# Reading mutations in a minibinder against high molecular weight rubredoxin

The target, high molecular weight rubredoxin from a Clostridiales bacterium (possibly one domain of it): MDSKALYQISYGLYVVGTKIDGKDAGCVVDAFIQSTSSPVPTVILCSIQANQTNTAIKQTGEFTISVLTKKTDPFVIANFGFQSGRDADKWANVPAKRMGDLPILENAAAWLRCKVTDFKELTTHTVFFCDVTDAMVGEGEVLTYGEYQKNWKGRAQEAFKAFRESGKAPAPAPRWVCSICGYVYDGTIPFEELPEDWKCPICGHPKSVFVKE

The starting minibinder, 92 residues long: GEPISRREFVREASMLVARIADNPGLFAFDPRFPPDDDDELLASLREAVDEAIELSDGPGREALEAIRAALETGRPTRSDLARAIRALERRR

Co-folded model of the target and the binder:
């Protein structure tokens, strides 16, 4: 069997929100899909058995999903993916809000509330079968697991190392503002990496008139 | 200690990484997709462990270093896994 064929399976990228012993918990997951839509939408989460979030879902029977976007700060991925909730209060490090009594990211492409109806243990993972009990649409282009591996892993690791050294969540990325027209650069390429002949899409002035705020 | 197959060692070590860093699939190696070649399999785990060590401290880092040391012997054992787990669970 050529195991590299399995790399062609596509995944999204999500942050789980849940609770254990009265405290918010969560982690990054990718193996999340919708299964059916009737009589209610159903989803499946394949969750690694060793992490705190798996234990929390088994105890409470409920969790949220925040669908990550290409504007998600790489630190969010690092915060929820590179450390155990046994060792950290992850939700204290990021902008968050509530979906009922469970945490969600402040910004996401969508949010789902899920209630576990059954689960099956496999060798390393639990398959959770769930009803979707609430859903809200957010904004932004969805970030996939494949895109993370290509373009985000290094940035997430760098952000996490900085966090470990300072003990502080990173400041929001600086804004670059056109000093002529006030346009705030909103592209996915870091401003510093734009070509020198790049121009403001609103007023046409060169890169050099932008001010870092 | 008792010998363990390379694939079983990799599976158990990946679960230890998940206890420390929550999602080993965010590193060089996802335990759901192990390479078929044993040398490639061990190299992928070693790379993921090196990445996780760089991001860890305390008992978590000690446990990962124990896994790396076991990989370096070329003949990891069940006792190696047990030592790594005990390092993770050590209290002061």
């Amino acid at each position: 069997m050529d195991s590299k064929a399995l790399y062609q399976i596509s995944y999204g990228l999500y942050v789980v929100g849940t609770k254990i012993d009265g405290k918010d918990a969560g982690c990054v997951v990718d193996a999340f899909i919708q299964s059916t839509s009737s009589p209610v939408p159903t989803v499946i989460l394949c969750s690694i058995q060793a992490n705190q979030t798996n234990t929390a879902i088994k105890q409470t029977g409920e969790f949220t999903i925040s669908v990550l976007t290409k504007k998600t700060d790489p630190f969010v991925i690092a915060n929820f993916g590179f450390q155990s909730g046994r060792d950290a209060d992850k939700w204290a490090n990021v902008p968050a809000k509530r979906m009922g009594d469970l945490p969600i990211l402040e910004n996401a492409a969508a949010w789902l509330r899920c209630k576990v109806t059954d689960f099956k243990e496999l060798t390393t993972h639990t398959v959770f079968f769930c009803d979707v009990t609430d859903a809200m649409v957010g904004e932004g282009e969805v970030l996939t697991y494949g895109e993370y591996q290509k373009n985000w892993k290094g940035r997430a690791q760098e952000a996490f190392k900085a966090f470990r050294e300072s003990g502080k969540a990173p400041a929001p990325a600086p804004r670059w503002v056109c000093s002529i027209c006030g346009y705030v650069y909103d592209g996915t390429i870091p401003f510093e990496e734009l070509p020198e002949d790049w121009k403001c899409p609103i007023c046409g002035h060169p890169k050099s008139v932008f001010v870092k705020e | 200690g008792e010998p363990i197959s390379r694939r079983e060692f990799v599976r158990e070590a990946s679960m230890l990484v998940a206890r420390i860093a929550d999602n080993p699939g965010l590193f060089a190696f996802d335990p759901r997709f192990p390479p078929d070649d044993d040398d490639e399999l061990l190299a992928s785990l070693r790379e993921a462990v090196d990445e996780a060590i760089e991001l860890s401290d305390g008992p978590g880092r000690e446990a990962l270093e124990a896994i790396r040391a076991a990989l370096e012997t070329g003949r990891p054992t069940r006792s190696d896994l047990a030592r790594a787990i005990r390092a993770l669970e050590r209290r002061r």

The site includes a target patch around I48, A50 and T124, a stretch from G81 to S84, and helical surfaces bearing Y7, Y148 and R164. The binder faces it with two helices and the loops that follow them.

All structures and mutational effects here are inferred from computer modelling, and none is measured. Each mutant is compared with the baseline, the best design so far. Mutations always refer to the binder.

## R32E

Problem: What happens when R32E reverses a charge in the loop after the first helix?

Solution: Predicted affinity falls, and the baseline stays. R32 forms a salt bridge with target D30 and rests against target H125, while the mutant cannot be placed reliably. Glutamate probably turns attraction to that aspartate into repulsion.

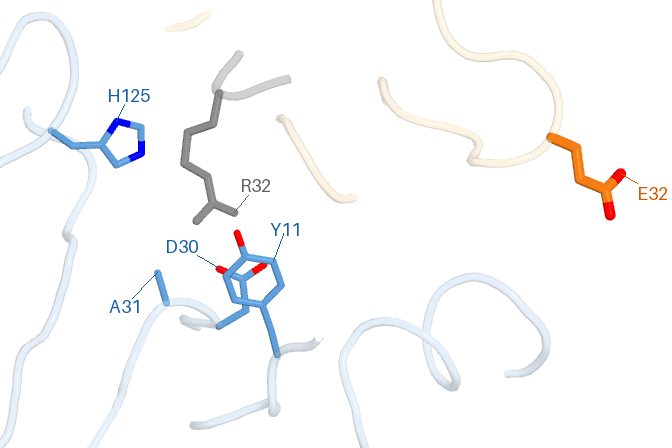
R32E laid onto the baseline's pose near target D30 and H125, with the old side chain gray, the new one orange and target residues blue. Each close-up shows one of several predicted models, with close polar atoms joined by dashes; the text counts only contacts that most of the models share.

## A28G

Problem: How does the same loop respond when A28G removes a methyl group?

Solution: Predicted affinity rises, and A28G enters the baseline. Alanine only grazes target K153, and glycine grazes K153 and Q149. Elsewhere, binder P31 gains contact with target T124, while binder D22 leaves target C27. These shifts explain little, though glycine's flexibility may let the loop settle better.

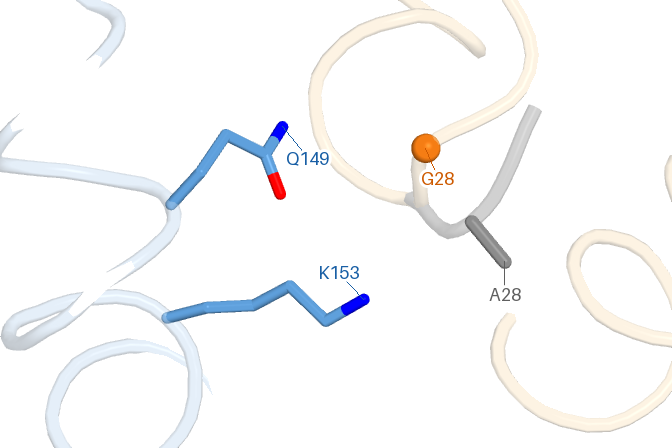
A28G beside target Q149 and K153.

## D22L

Problem: Just past the first helix, what does the hydrophobic swap D22L do?

Solution: It brings a large fall in predicted affinity and is discarded. D22 makes a salt bridge with target K90, hydrogen bonds through its backbone to target N51, and touches target G81 and Q83. The mutant has no dependable binding pose, plausibly because leucine cannot satisfy these polar surroundings.

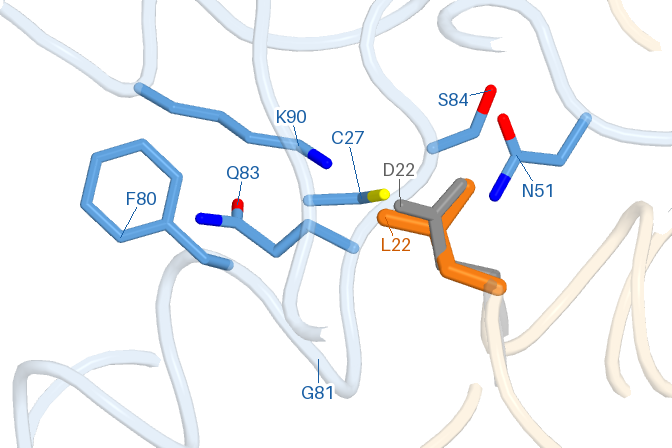
D22L among target N51, G81, Q83 and K90.

## R32W

Problem: How does an aromatic ring fare in the loop with R32W?

Solution: Predicted affinity falls, so arginine stays. Tryptophan still lies against target H125 but cannot form the salt bridge with target D30, and binder P31 loses target T124. Together with R32E, this suggests that the positive charge matters here.

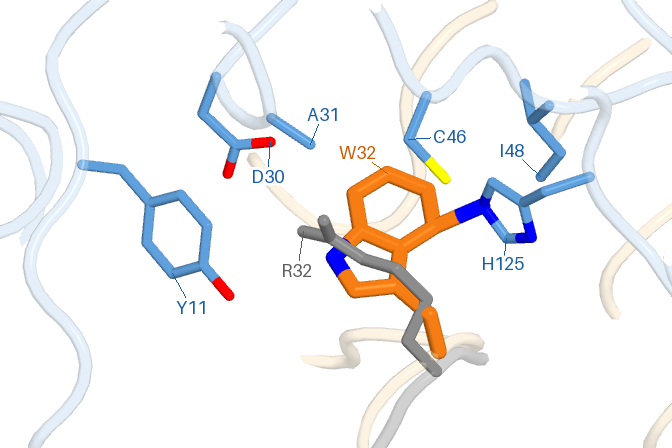
R32W near target D30 and H125.

## D22E

Problem: D22E keeps the charge and adds a methylene group. What follows?

Solution: The mutant is set aside because predicted affinity falls. Glutamate preserves the salt bridge with target K90 and adds contact with target C27, but its backbone no longer hydrogen bonds to target N51. With D22L in mind, length appears to matter as well as charge.

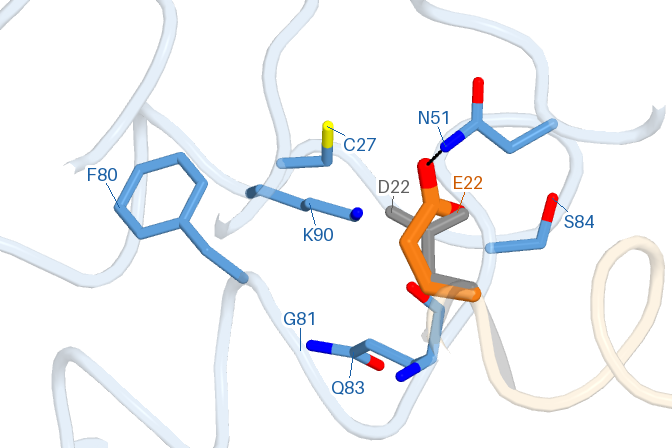
D22E with target C27, N51 and K90.

## R11F

Problem: What is the effect of R11F in the first helix?

Solution: Predicted affinity falls steeply, and the baseline is unchanged. R11 leans against target T124, whereas the mutant finds no convincing pose. That modest contact does not explain so large a loss.

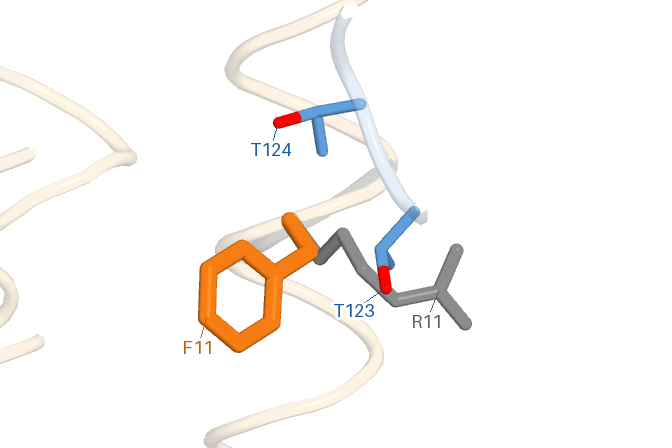
R11F next to target T123 and T124.

## L26F

Problem: What comes of enlarging a hydrophobic loop residue with L26F?

Solution: Predicted affinity falls, and leucine is retained. L26 nestles among target V28, G81, F82 and Y148, with its backbone hydrogen bonded to Y148. Phenylalanine reaches target L13 and Y145 but gives up G81 and the hydrogen bond. Binder P31 and L55 also lose target T124 and Q157, respectively. The ring probably displaces the loop to make room.

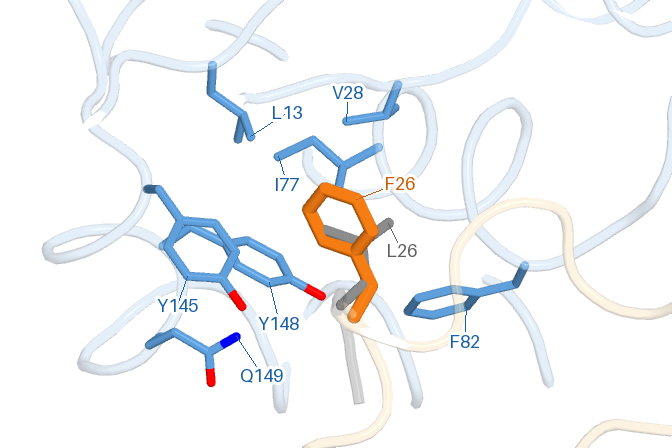
L26F among target L13, V28, F82, Y145 and Y148.

## I20A

Problem: Near the end of the first helix, what does trimming a side chain with I20A change?

Solution: Predicted affinity falls, so I20 remains. Its backbone hydrogen bonds to the backbone of target S84, which alanine only brushes. Binder D22 rearranges, losing target Q83, and a new salt bridge between binder E54 and target K161 does not compensate. Isoleucine may support the local shape that presents the backbone.

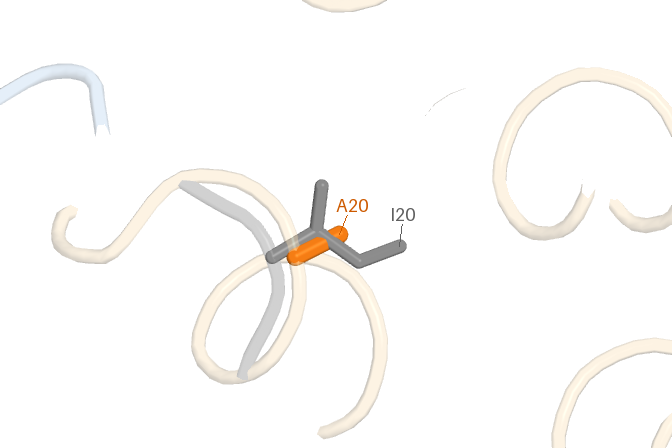
I20A, with no target residue close enough to be drawn.

## R19E

Problem: How does the charge reversal R19E play out in the first helix?

Solution: It is dropped after a fall in predicted affinity. The backbone hydrogen bond to target S84 survives, but arginine's contact with target A50 disappears. Binder D22 and L55 also lose contacts, although binder R91 gains a salt bridge with target D87. Arginine's long aliphatic stem may be what suits A50.

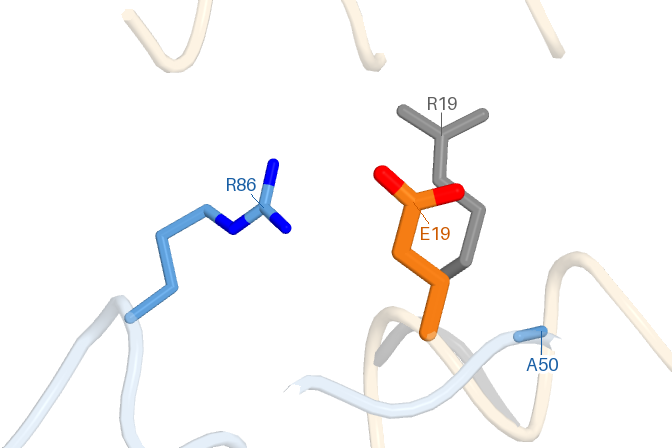
R19E near target A50 and R86.

## F33R

Problem: What happens when F33R trades a loop aromatic for a positive charge?

Solution: Predicted affinity rises, and F33R joins A28G in the baseline. Phenylalanine sits against target L6, Y7 and Y11. Arginine gives up Y11 but keeps the others, hydrogen bonding to the L6 backbone and, through its own backbone, to Y7. Binder E51 also gains a hydrogen bond to target Q157. These bonds seem to outweigh new like-charge approaches, binder R19 to target R86 and binder D36 to target D2.

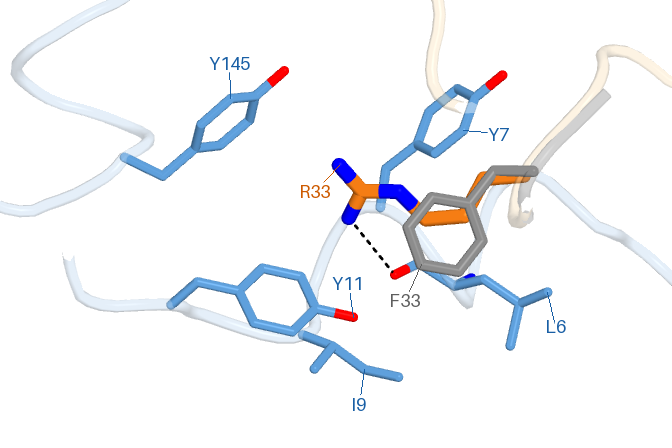
F33R with target L6, Y7 and Y11.

## S56H

Problem: What does S56H do in the loop after the second helix?

Solution: The mutation is carried forward, since predicted affinity rises. Serine hardly reaches target R164, while histidine hydrogen bonds to the backbone of target F82, a likely source of the gain. Binder R19 also eases away from target R86, and binder D22 now bonds to target N51 through its side chain instead of its backbone.

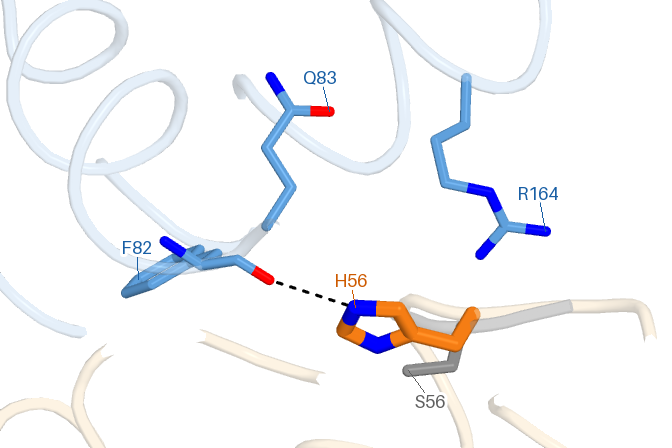
S56H near target F82, Q83 and R164.

## M15F

Problem: In the first helix, how does M15F, one hydrophobic residue for another, turn out?

Solution: Predicted affinity falls sharply, and methionine stays. M15 spreads across target I48, Q49, A50 and T124, but phenylalanine keeps only A50 and T124. Binder D22 shifts, and binder E51 loses its hydrogen bond to target Q157. A flexible chain apparently follows this surface better than a rigid ring.

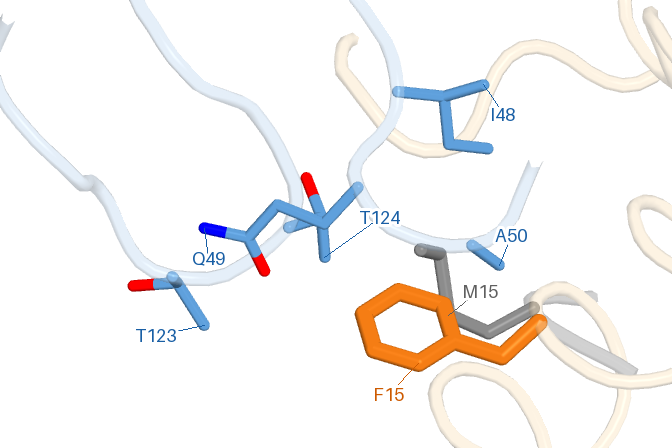
M15F against target I48, Q49, A50 and T124.

## R19H

Problem: What results from placing an imidazole in the first helix with R19H?

Solution: Predicted affinity falls, leaving the baseline as it is. Histidine touches target R86 instead of target A50. Both replacements of R19 lose A50, which supports the idea that arginine's reach is useful.

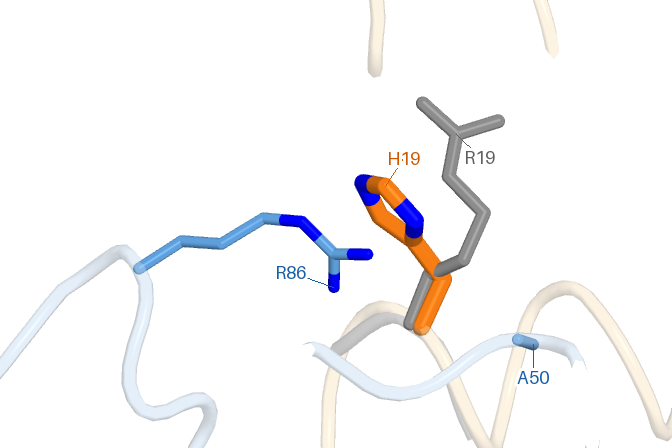
R19H with target A50 and R86.

## R33V

Problem: How does a small, branched side chain perform in the loop with R33V?

Solution: Arginine is kept, as predicted affinity falls. Valine still contacts target L6 and Y7, but the backbone hydrogen bond to Y7 is gone, despite a new salt bridge between binder E40 and target K4. Phenylalanine also lacks that hydrogen bond, so hydrophobic contact alone seems to be worth less here.

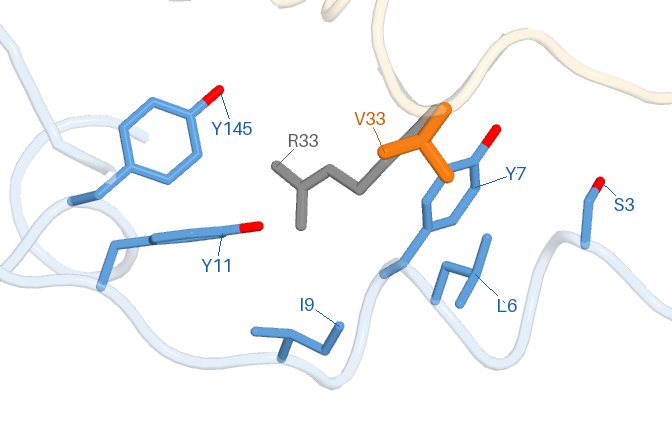
R33V beside target L6 and Y7.

## D57S

Problem: What is the consequence of removing a charge after the second helix with D57S?

Solution: Predicted affinity is essentially unchanged, and the baseline keeps D57. The salt bridge with target R164 becomes a hydrogen bond to the same residue, so a neutral polar partner appears sufficient.

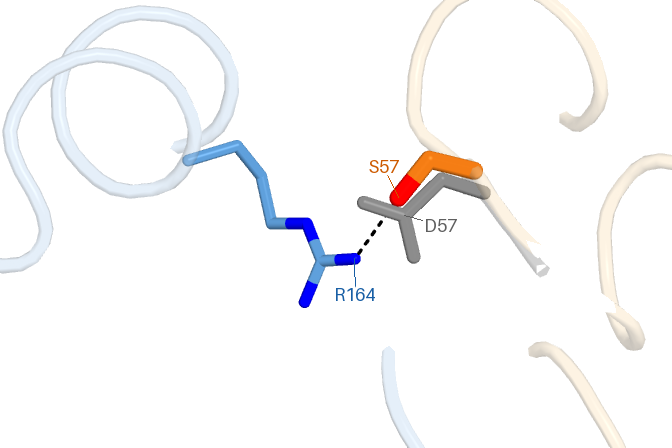
D57S facing target R164.

## P31L

Problem: What follows when P31L replaces a loop proline?

Solution: Predicted affinity falls, and the mutation is not adopted. Proline touches target H125, and leucine adds target I48 and T124. However, binder P24 loses I48, and binder D22 loses its hydrogen bond to target N51. Proline's rigidity may hold the loop in a shape that serves these other residues.

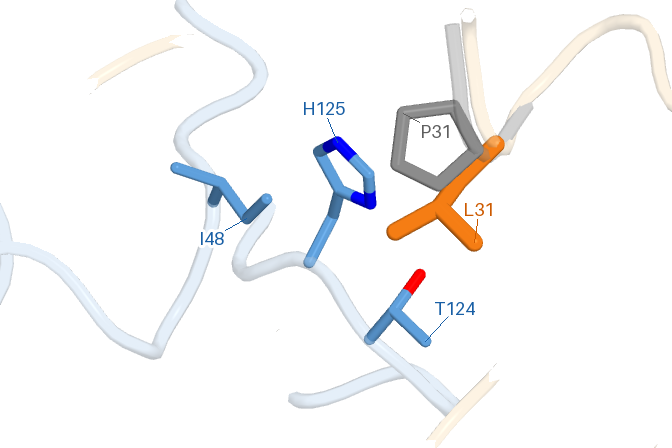
P31L among target I48, T124 and H125.

## The resulting design

The best design carries A28G+F33R+S56H. Its predicted affinity is far above that of the start, and its interface is modelled with confidence.

Its sequence: GEPISRREFVREASMLVARIADNPGLFGFDPRRPPDDDDELLASLREAVDEAIELHDGPGREALEAIRAALETGRPTRSDLARAIRALERRR

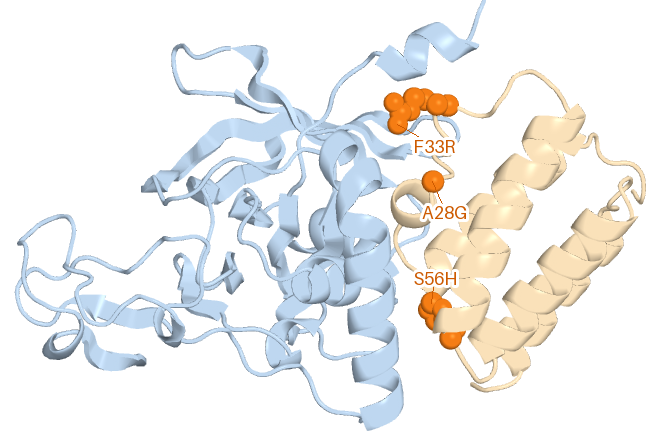
The whole final complex, with the target pale blue, the binder pale orange and the side chains that differ from the start as orange spheres.

## What this target wants from a binder

In the binder's first helix, the predictions favor long, flexible side chains: R11 by target T124, M15 across target I48 to A50, and R19 against target A50. I20 is preferred to alanine where the backbone meets target S84.

In the following loop, they favor a short acid at binder position 22 for target K90 and N51, leucine at 26 between target F82 and Y148, glycine at 28 and proline at 31. Arginine suits position 32, opposite target D30, and position 33, along target L6 and Y7. After the second helix, histidine at 56 can reach the backbone of target F82, while either aspartate or serine at 57 serves target R164.

The predictions argue against phenylalanine at binder positions 11, 15 and 26, against removing the charge at 22 or 32, and against lengthening the acid at 22. Extra contact is a poor guide by itself, since mutants that touch more of the target while losing a hydrogen bond repeatedly fall in predicted affinity.